# Reading a nanobody interface, mutation by mutation

The target was a putative quinol monooxygenase from Flavobacterium, possibly a single domain of the protein. Its site combined a helical surface with neighbouring loop and strand residues. The binder was a 123-residue nanobody. All structures and binding effects here were predicted by computation, and none was measured in an experiment.

Target sequence: MITVTGTFTVKKNKIEEFQTGTLELQNASLNTDKGCIEYKFHQQQDAPENFFVYEIWDEMASLELHGASQHFNKFSKLLEGNLDKELDIRIYNTI

Starting nanobody: QVQLVESGGGLVQAGGSLRLSCAASGFTDVNYAMGWYRQAPGKEREFVAAINTIFGFIYYADSVKGRFTISRDNAKNTVYLQMNSLKPEDTAVYYCAVALNQPSKRVEDVDYWGQGTQVTVSS

Backbone model:
């Protein structure tokens, strides 16, 4: 099993747009992506511009298909030009 | 304005090594594939290797697997192709390529091309 974490900081005037966009990505991933076990976005309690995502996939091939999906590509377009801090993606083997 | 700048081509003897690099600039996309294609004289352009930017998936053509290694320096938006155990049939113009929106091995799915760098492998 594969765990993925992601962090990013959005421009403050974009927080509401990202709240909507992250939930759309989360729901599409859980409903349509084969091998998606968990997909959950979070906001930092005292700094809502800071987003965190936690994902679990059954295998790397499922993550590869997710990265090529229309719903992931749509979300990646939302990131362009709207971040104050770089996207930090990390991939782990689940012990 | 999108720019892809290749370097590192040249003449090398069979069994030798070369390292190609490609620096990309002028686009803001975050999810794309970047890599290398090659075209030998009188042949169609063919896929060599690519790396995806978000999750780092790597792809090789069967003809180069085990001999070539692709890598990326995210901070510099630069990809490298380490070519080892070179053969005369590796002689070609090598093109840096970017495919937006989808990982792609097909020539028709490439959105941006570099100008190419010549690699010549002598017997």

Numbering runs sequentially along each chain and follows no antibody scheme. At the start, the binder's CDR1 (D29, V30, N31) met target G67, F72, S76, K77 and E80. CDR2 (I54, F55, F57, Y59) covered a largely hydrophobic patch including target M60, L63, F72, I89 and I91, while CDR3 (N101, P103) reached target A68 and N73.

Mutations always refer to the binder. Each design was built on and compared with the incumbent, the best design so far, which stayed in place unless a replacement is stated.

## Design 1

I54->F/F55->A was predicted to bind much worse, and no reliable pose emerged. I54 had touched target F72, while F55 had lain against L63, H66, G67, F72, I89 and I91. Reducing that ring to a methyl group probably left a cavity, although the two mutations were not separated here.

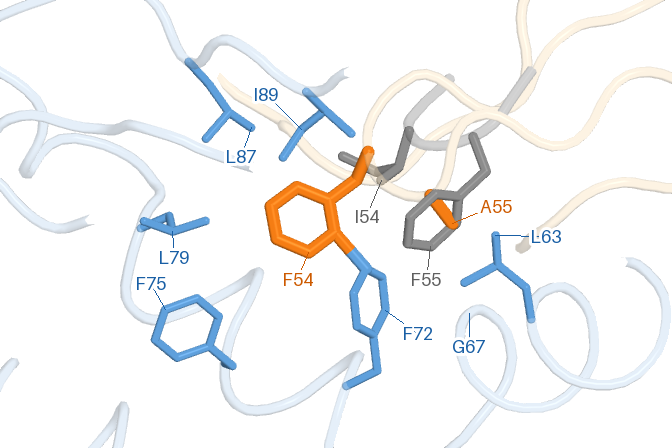
I54->F/F55->A near target L63, F72 and I89, with old side chains gray, new ones orange and target residues blue. These views use one predicted model apiece and draw its polar contacts as dashes; the discussion ignores those that don't recur across predictions.

## Design 2

F55->L/P103->L was predicted to be strongly deleterious, leaving the binding mode uncertain. Leucine is hydrophobic but lacks the broad, flat face of F55, which may have mattered. The proline that touched target A68 was also gone.

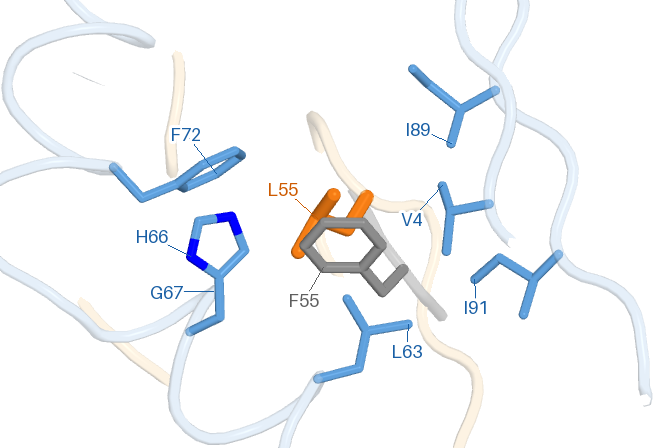
F55->L among target L63, F72, I89 and I91.

## Design 3

For T28->G/Y59->R, predicted binding was far worse, with no dependable pose. T28 had only grazed target E80, whereas Y59 had leaned on and hydrogen-bonded to E64. Arginine might seem a natural partner for that glutamate, but no benefit showed in this pairing.

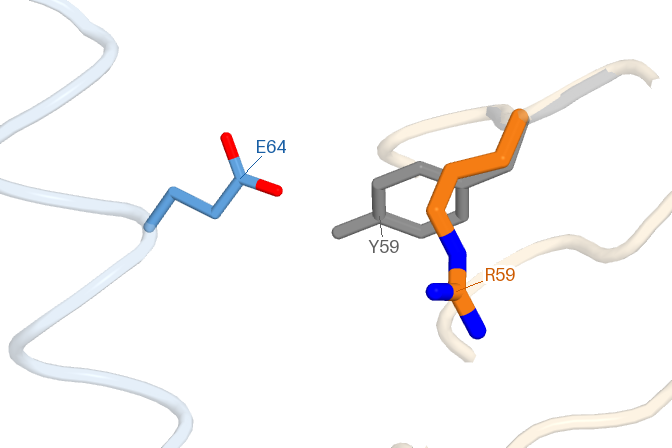
Y59->R beside target E64, overlaid on the incumbent's pose.

## Design 4

T28->R/V30->F was predicted to bind much worse and could not be placed with confidence. V30 had rested against target S76 and E80, with a backbone hydrogen bond to E80. A phenyl ring may have been too bulky there.

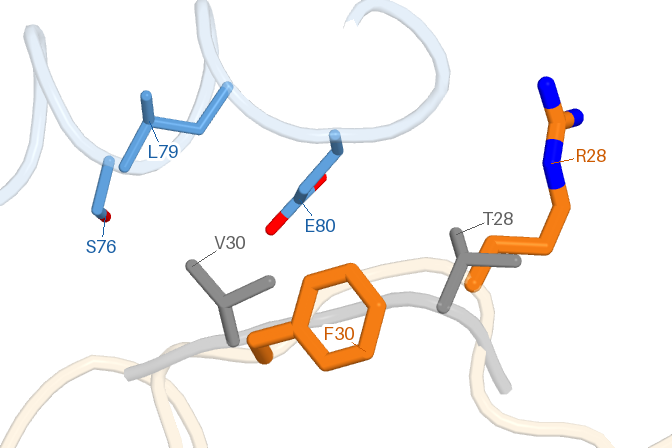
T28->R/V30->F near target S76, L79 and E80, overlaid on the incumbent's pose.

## Design 5

F55->I/Q102->M was predicted to be highly deleterious, again without a trustworthy pose. Q102 had no stable target contact, so suspicion fell on position 55, where a branched side chain probably could not reproduce the ring's fit.

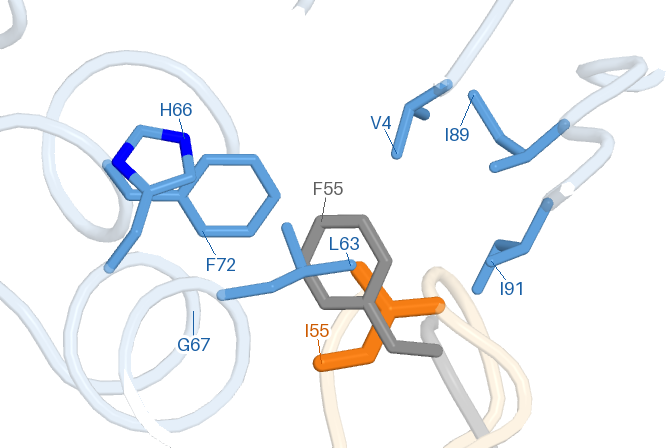
F55->I among target L63, F72, I89 and I91.

## Design 6

V30->I/A33->I/A99->L/N101->P was predicted to bind better and became the incumbent. I30 kept valine's contacts and, being one carbon longer, also reached target L79. P101 traded the asparagine's hydrogen bond to target N73 for a backbone one and settled against A68, a contact that P103 lost. Binder I54 gained target L87.

Positions 33 and 99 made no lasting target contact, so any contribution was presumably indirect. No single mutation could be credited.

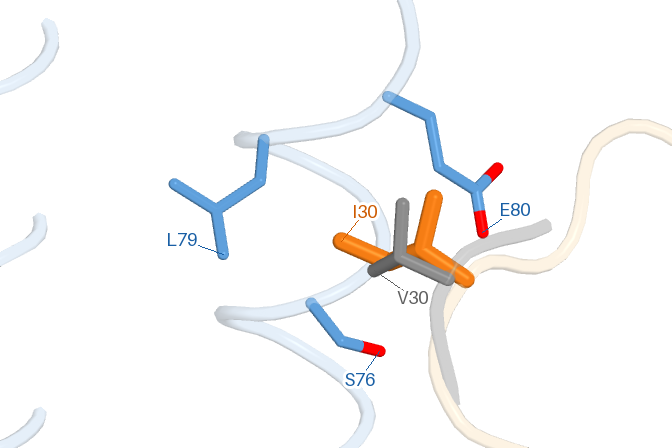
V30->I beside target S76, L79 and E80.

## Design 7

F55->Y/I58->T/P101->N/Q102->N was predicted to bind worse. Y55 preserved the ring's contacts and added target I91, though its hydroxyl may have suited the nonpolar surroundings poorly. N101 lost target A68 and the bond to N73, only brushing K77, which offered another explanation. Neither T58 nor N102 engaged the target.

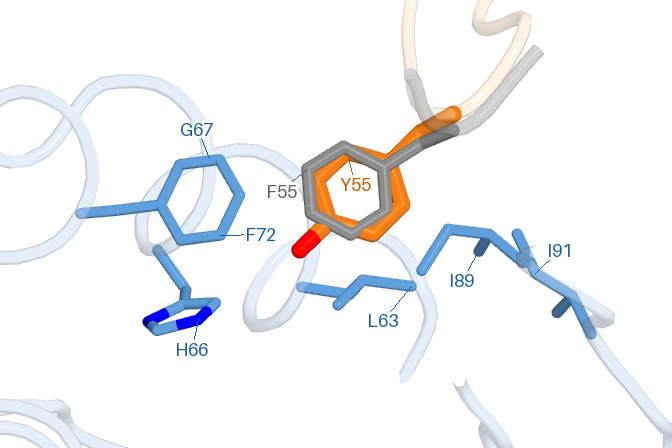
F55->Y among target L63, F72, I89 and I91.

## Design 8

I54->N/Y59->Q was predicted to be severely deleterious, and its pose was unresolved. I54 had contacted target F72 and L87, unpromising neighbours for a polar amide. Removing the Y59 ring from target E64 may have added to the cost.

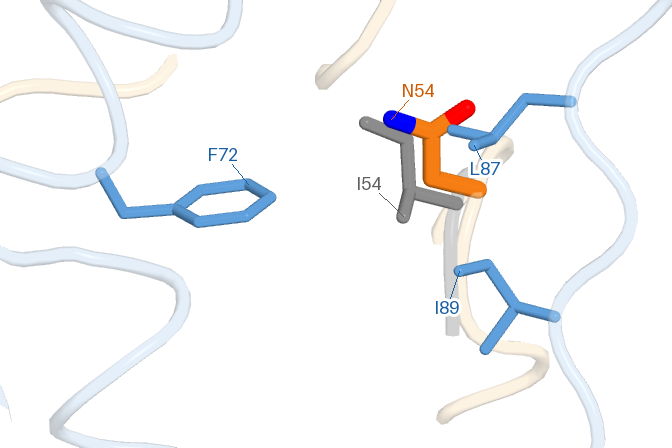
I54->N near target F72, L87 and I89, overlaid on the incumbent's pose.

## Design 9

D29->P/I54->F was predicted to be beneficial and took over as incumbent. F54 retained target F72 and L87 and extended to L79 and I89, while binder F55 let go of I89. The larger ring plausibly filled this hydrophobic patch more completely. Its presence here suggested that F55->A had been the problem in design 1.

P29 gave up a salt bridge with target K77 but also removed a negative charge near E80, which it now touched only lightly. Either mutation could have driven the gain.

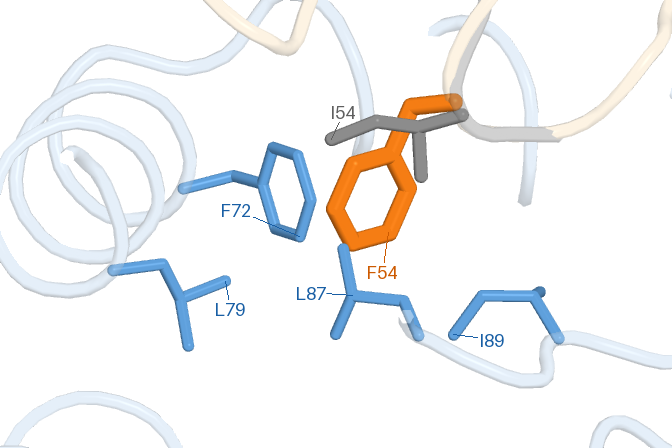
I54->F among target F72, L79, L87 and I89.

## Design 10

With P29->I/I30->V/F57->Y/Y59->A, the nanobody was predicted to bind far worse and had no convincing pose. F57 had covered target M60, L63, E64 and I91, a mostly nonpolar setting for a new hydroxyl. Shortening I30 and Y59 also risked their respective contacts with target L79 and E64.

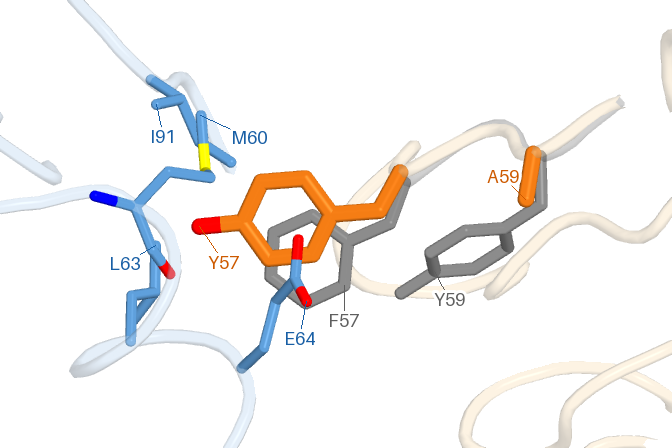
F57->Y/Y59->A near target M60, L63, E64 and I91, overlaid on the incumbent's pose.

## Design 11

I30->F/F57->T was predicted to bind much worse, with no credible placement. As in design 4, a ring at position 30 may have crowded target S76 and E80. Threonine was also probably too small to cover the surface under F57.

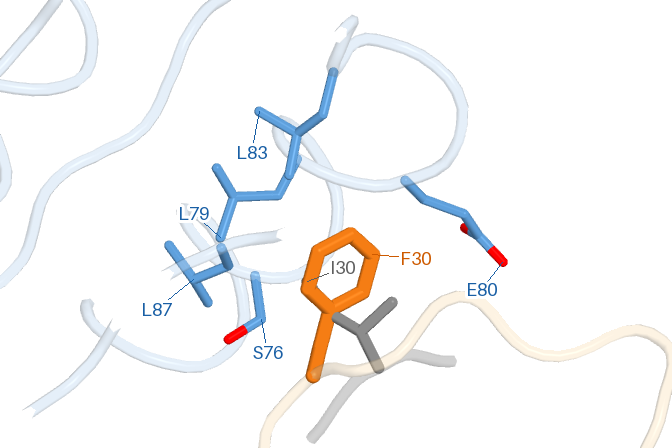
I30->F near target S76, L79, E80 and L87.

## Design 12

P101->E/Q102->R was predicted to be deleterious. E101 only skimmed target A68 and N73, losing the backbone hydrogen bond, and R102 found no steady partner. Binder Y59 also left target E64. The new charges apparently offered nothing to replace proline's close fit.

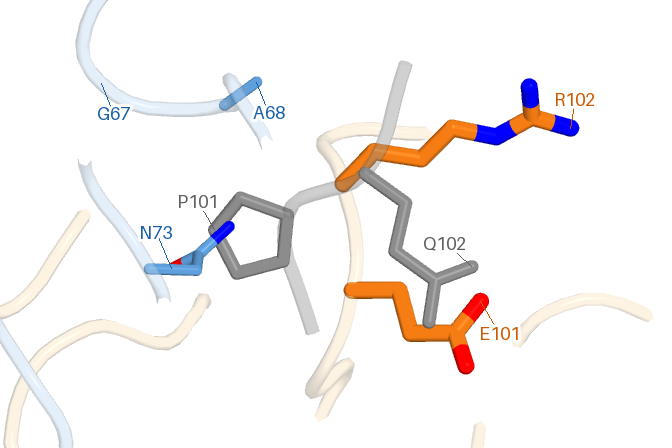
P101->E/Q102->R near target G67, A68 and N73.

## Design 13

The prediction for N31->Q/F54->W/F55->I/F57->L was much worse binding, without a reliable pose. In the incumbent, N31 touched target F72 and hydrogen-bonded to N73 and the G67 backbone, a geometry that a longer amide might miss. All three CDR2 phenylalanines changed too, so blame could not be assigned.

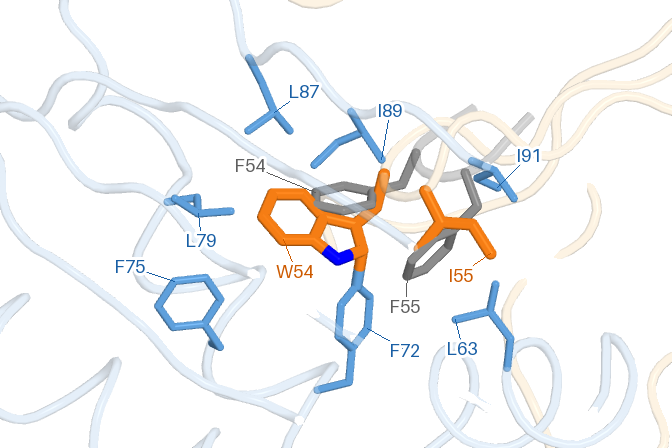
F54->W/F55->I among target L63, F72, L79, L87 and I89.

## Design 14

F57->Q/P101->L was predicted to be strongly deleterious. Q57 kept only target M60, losing L63, E64 and I91, whereas L101 preserved both of proline's interactions. Binder Y59 gained a hydrogen bond to target E64, and binder P103 reached target Q70. These gains apparently could not offset the missing ring, the likelier source of the loss.

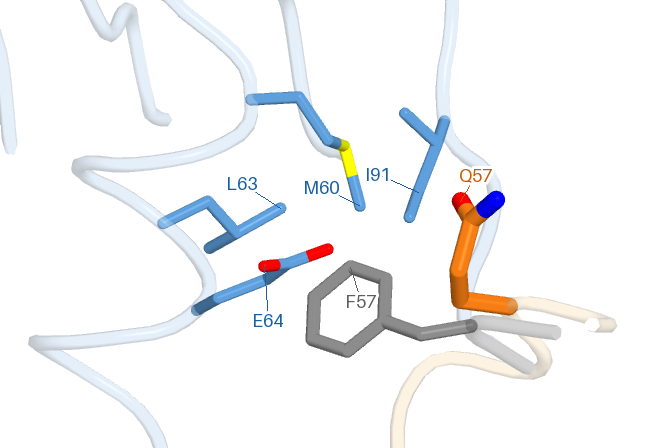
F57->Q near target M60, L63, E64 and I91.

## Design 15

P29->E/F55->Y/P101->N/Q102->N was predicted to bind far worse. Y55 added target I89 and I91, but N101 again lost A68 and N73, N102 made no stable contact, and binder Y59 slipped off target E64. E29 lay against target E80, where like charges may have repelled.

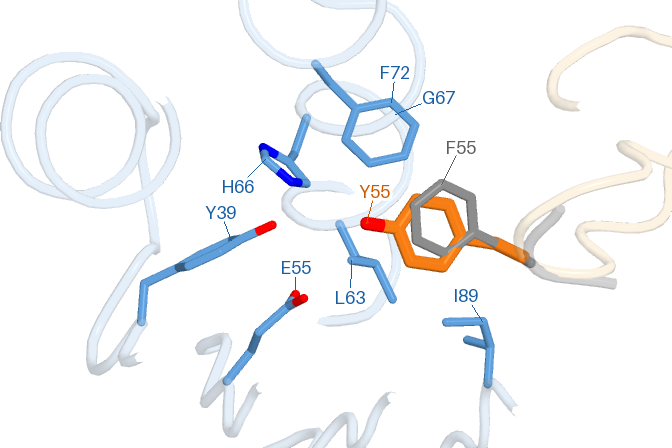
F55->Y among target L63, H66, F72 and I89.

## Design 16

N31->Q/F54->P/Q102->Y/P103->G was predicted to be highly deleterious, and its placement was uncertain. Q102 and P103 had been marginal contacts of target A68. More probably, the cost came from disturbing the N31 hydrogen bonds or removing the F54 ring.

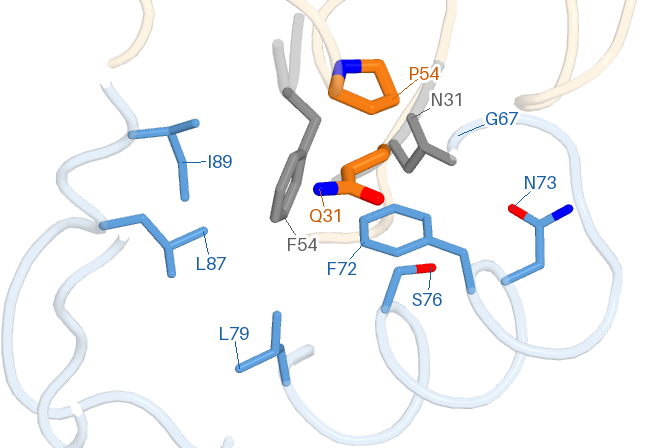
N31->Q/F54->P near target G67, F72, N73 and L87, overlaid on the incumbent's pose.

## Design 17

N31->Y/F55->M was predicted to bind much worse, with no dependable pose. Tyrosine was unlikely to reproduce the short amide's bonds to target G67 and N73. Flexible methionine may also have been a poor substitute for a ring against target L63 and F72.

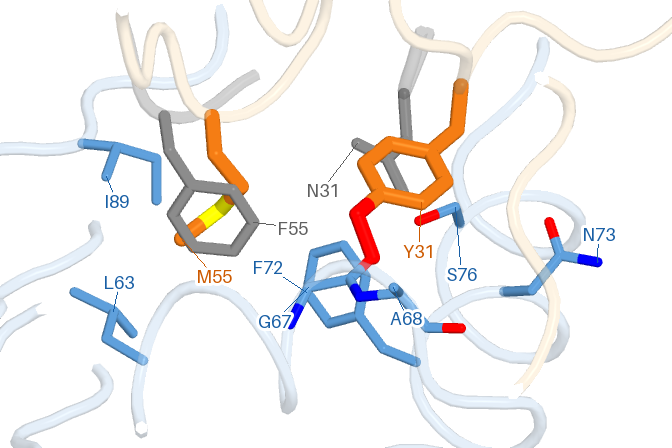
N31->Y/F55->M near target L63, G67, F72 and N73.

## Design 18

For I30->T/P101->T, the predicted effect was strongly deleterious. T30 hydrogen-bonded to the target S76 backbone and touched L87, but lost L79 and E80. T101 kept only a glancing contact with target N73, and binder Y59 lost target E64. One new polar bond apparently did not repay these losses.

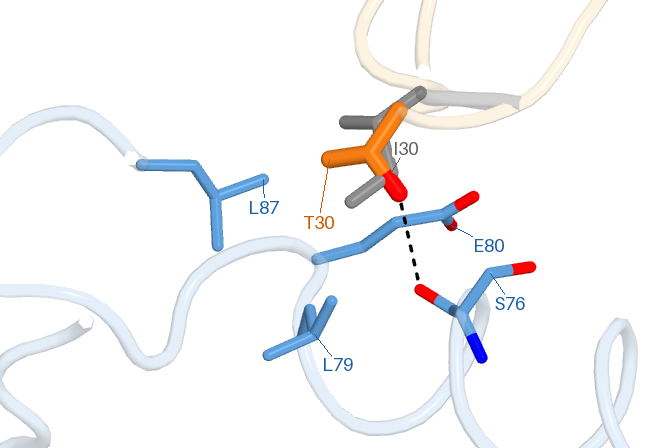
I30->T near target S76, L79, E80 and L87.

## Design 19

T28->S/F54->Q/Y59->G/P101->A was predicted to bind far worse and yielded no trustworthy pose. Glutamine probably suited the hydrophobic neighbours of F54 poorly, while glycine left no side chain to meet target E64. The smaller residues at 28 and 101 could not be judged separately.

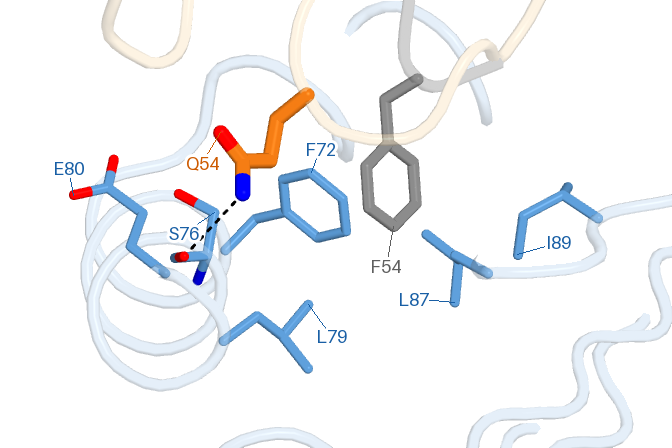
F54->Q near target F72, L79, L87 and I89.

## What the target wants

Design 9 was the overall best, carrying D29->P/V30->I/A33->I/I54->F/A99->L/N101->P. It was predicted to bind far better than the start, with a confidently modelled interface.

Final nanobody: QVQLVESGGGLVQAGGSLRLSCAASGFTPINYIMGWYRQAPGKEREFVAAINTFFGFIYYADSVKGRFTISRDNAKNTVYLQMNSLKPEDTAVYYCAVLLPQPSKRVEDVDYWGQGTQVTVSS

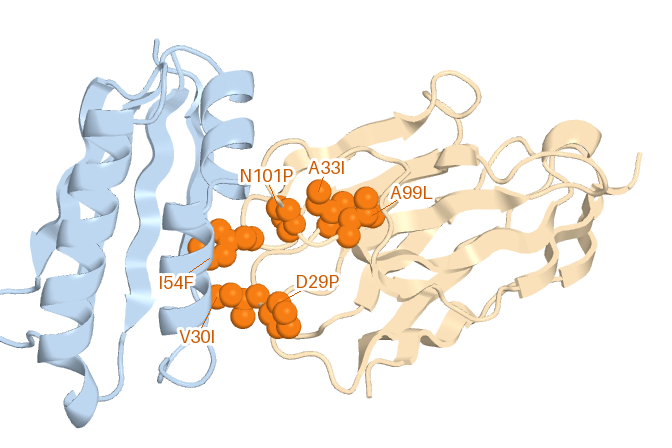
The whole final complex, with the target pale blue, the binder pale orange and side chains that differ from the start as orange spheres.

The predictions favored three phenylalanines in CDR2: F54 against target F72, L79, L87 and I89; F55 against L63, G67 and F72; and F57 against M60, L63, E64 and I91. Beside them, binder Y59 rested on target E64, and no design that replaced it held a reliable pose.

In CDR1, they favored a medium aliphatic side chain, I30, against target S76, L79 and E80, and a short amide, N31, bonding to target G67 and N73. In CDR3, they favored P101 against target A68 with a backbone bond to N73, although leucine could make the same contacts.

Since mutations always came in groups, the cautions remained inferences. The predictions argued against smaller or more polar replacements for the CDR2 rings, a bulky or polar residue at 30, a larger one at 31, polar or charged residues at 101, and probably an acidic side chain at 29, next to target E80.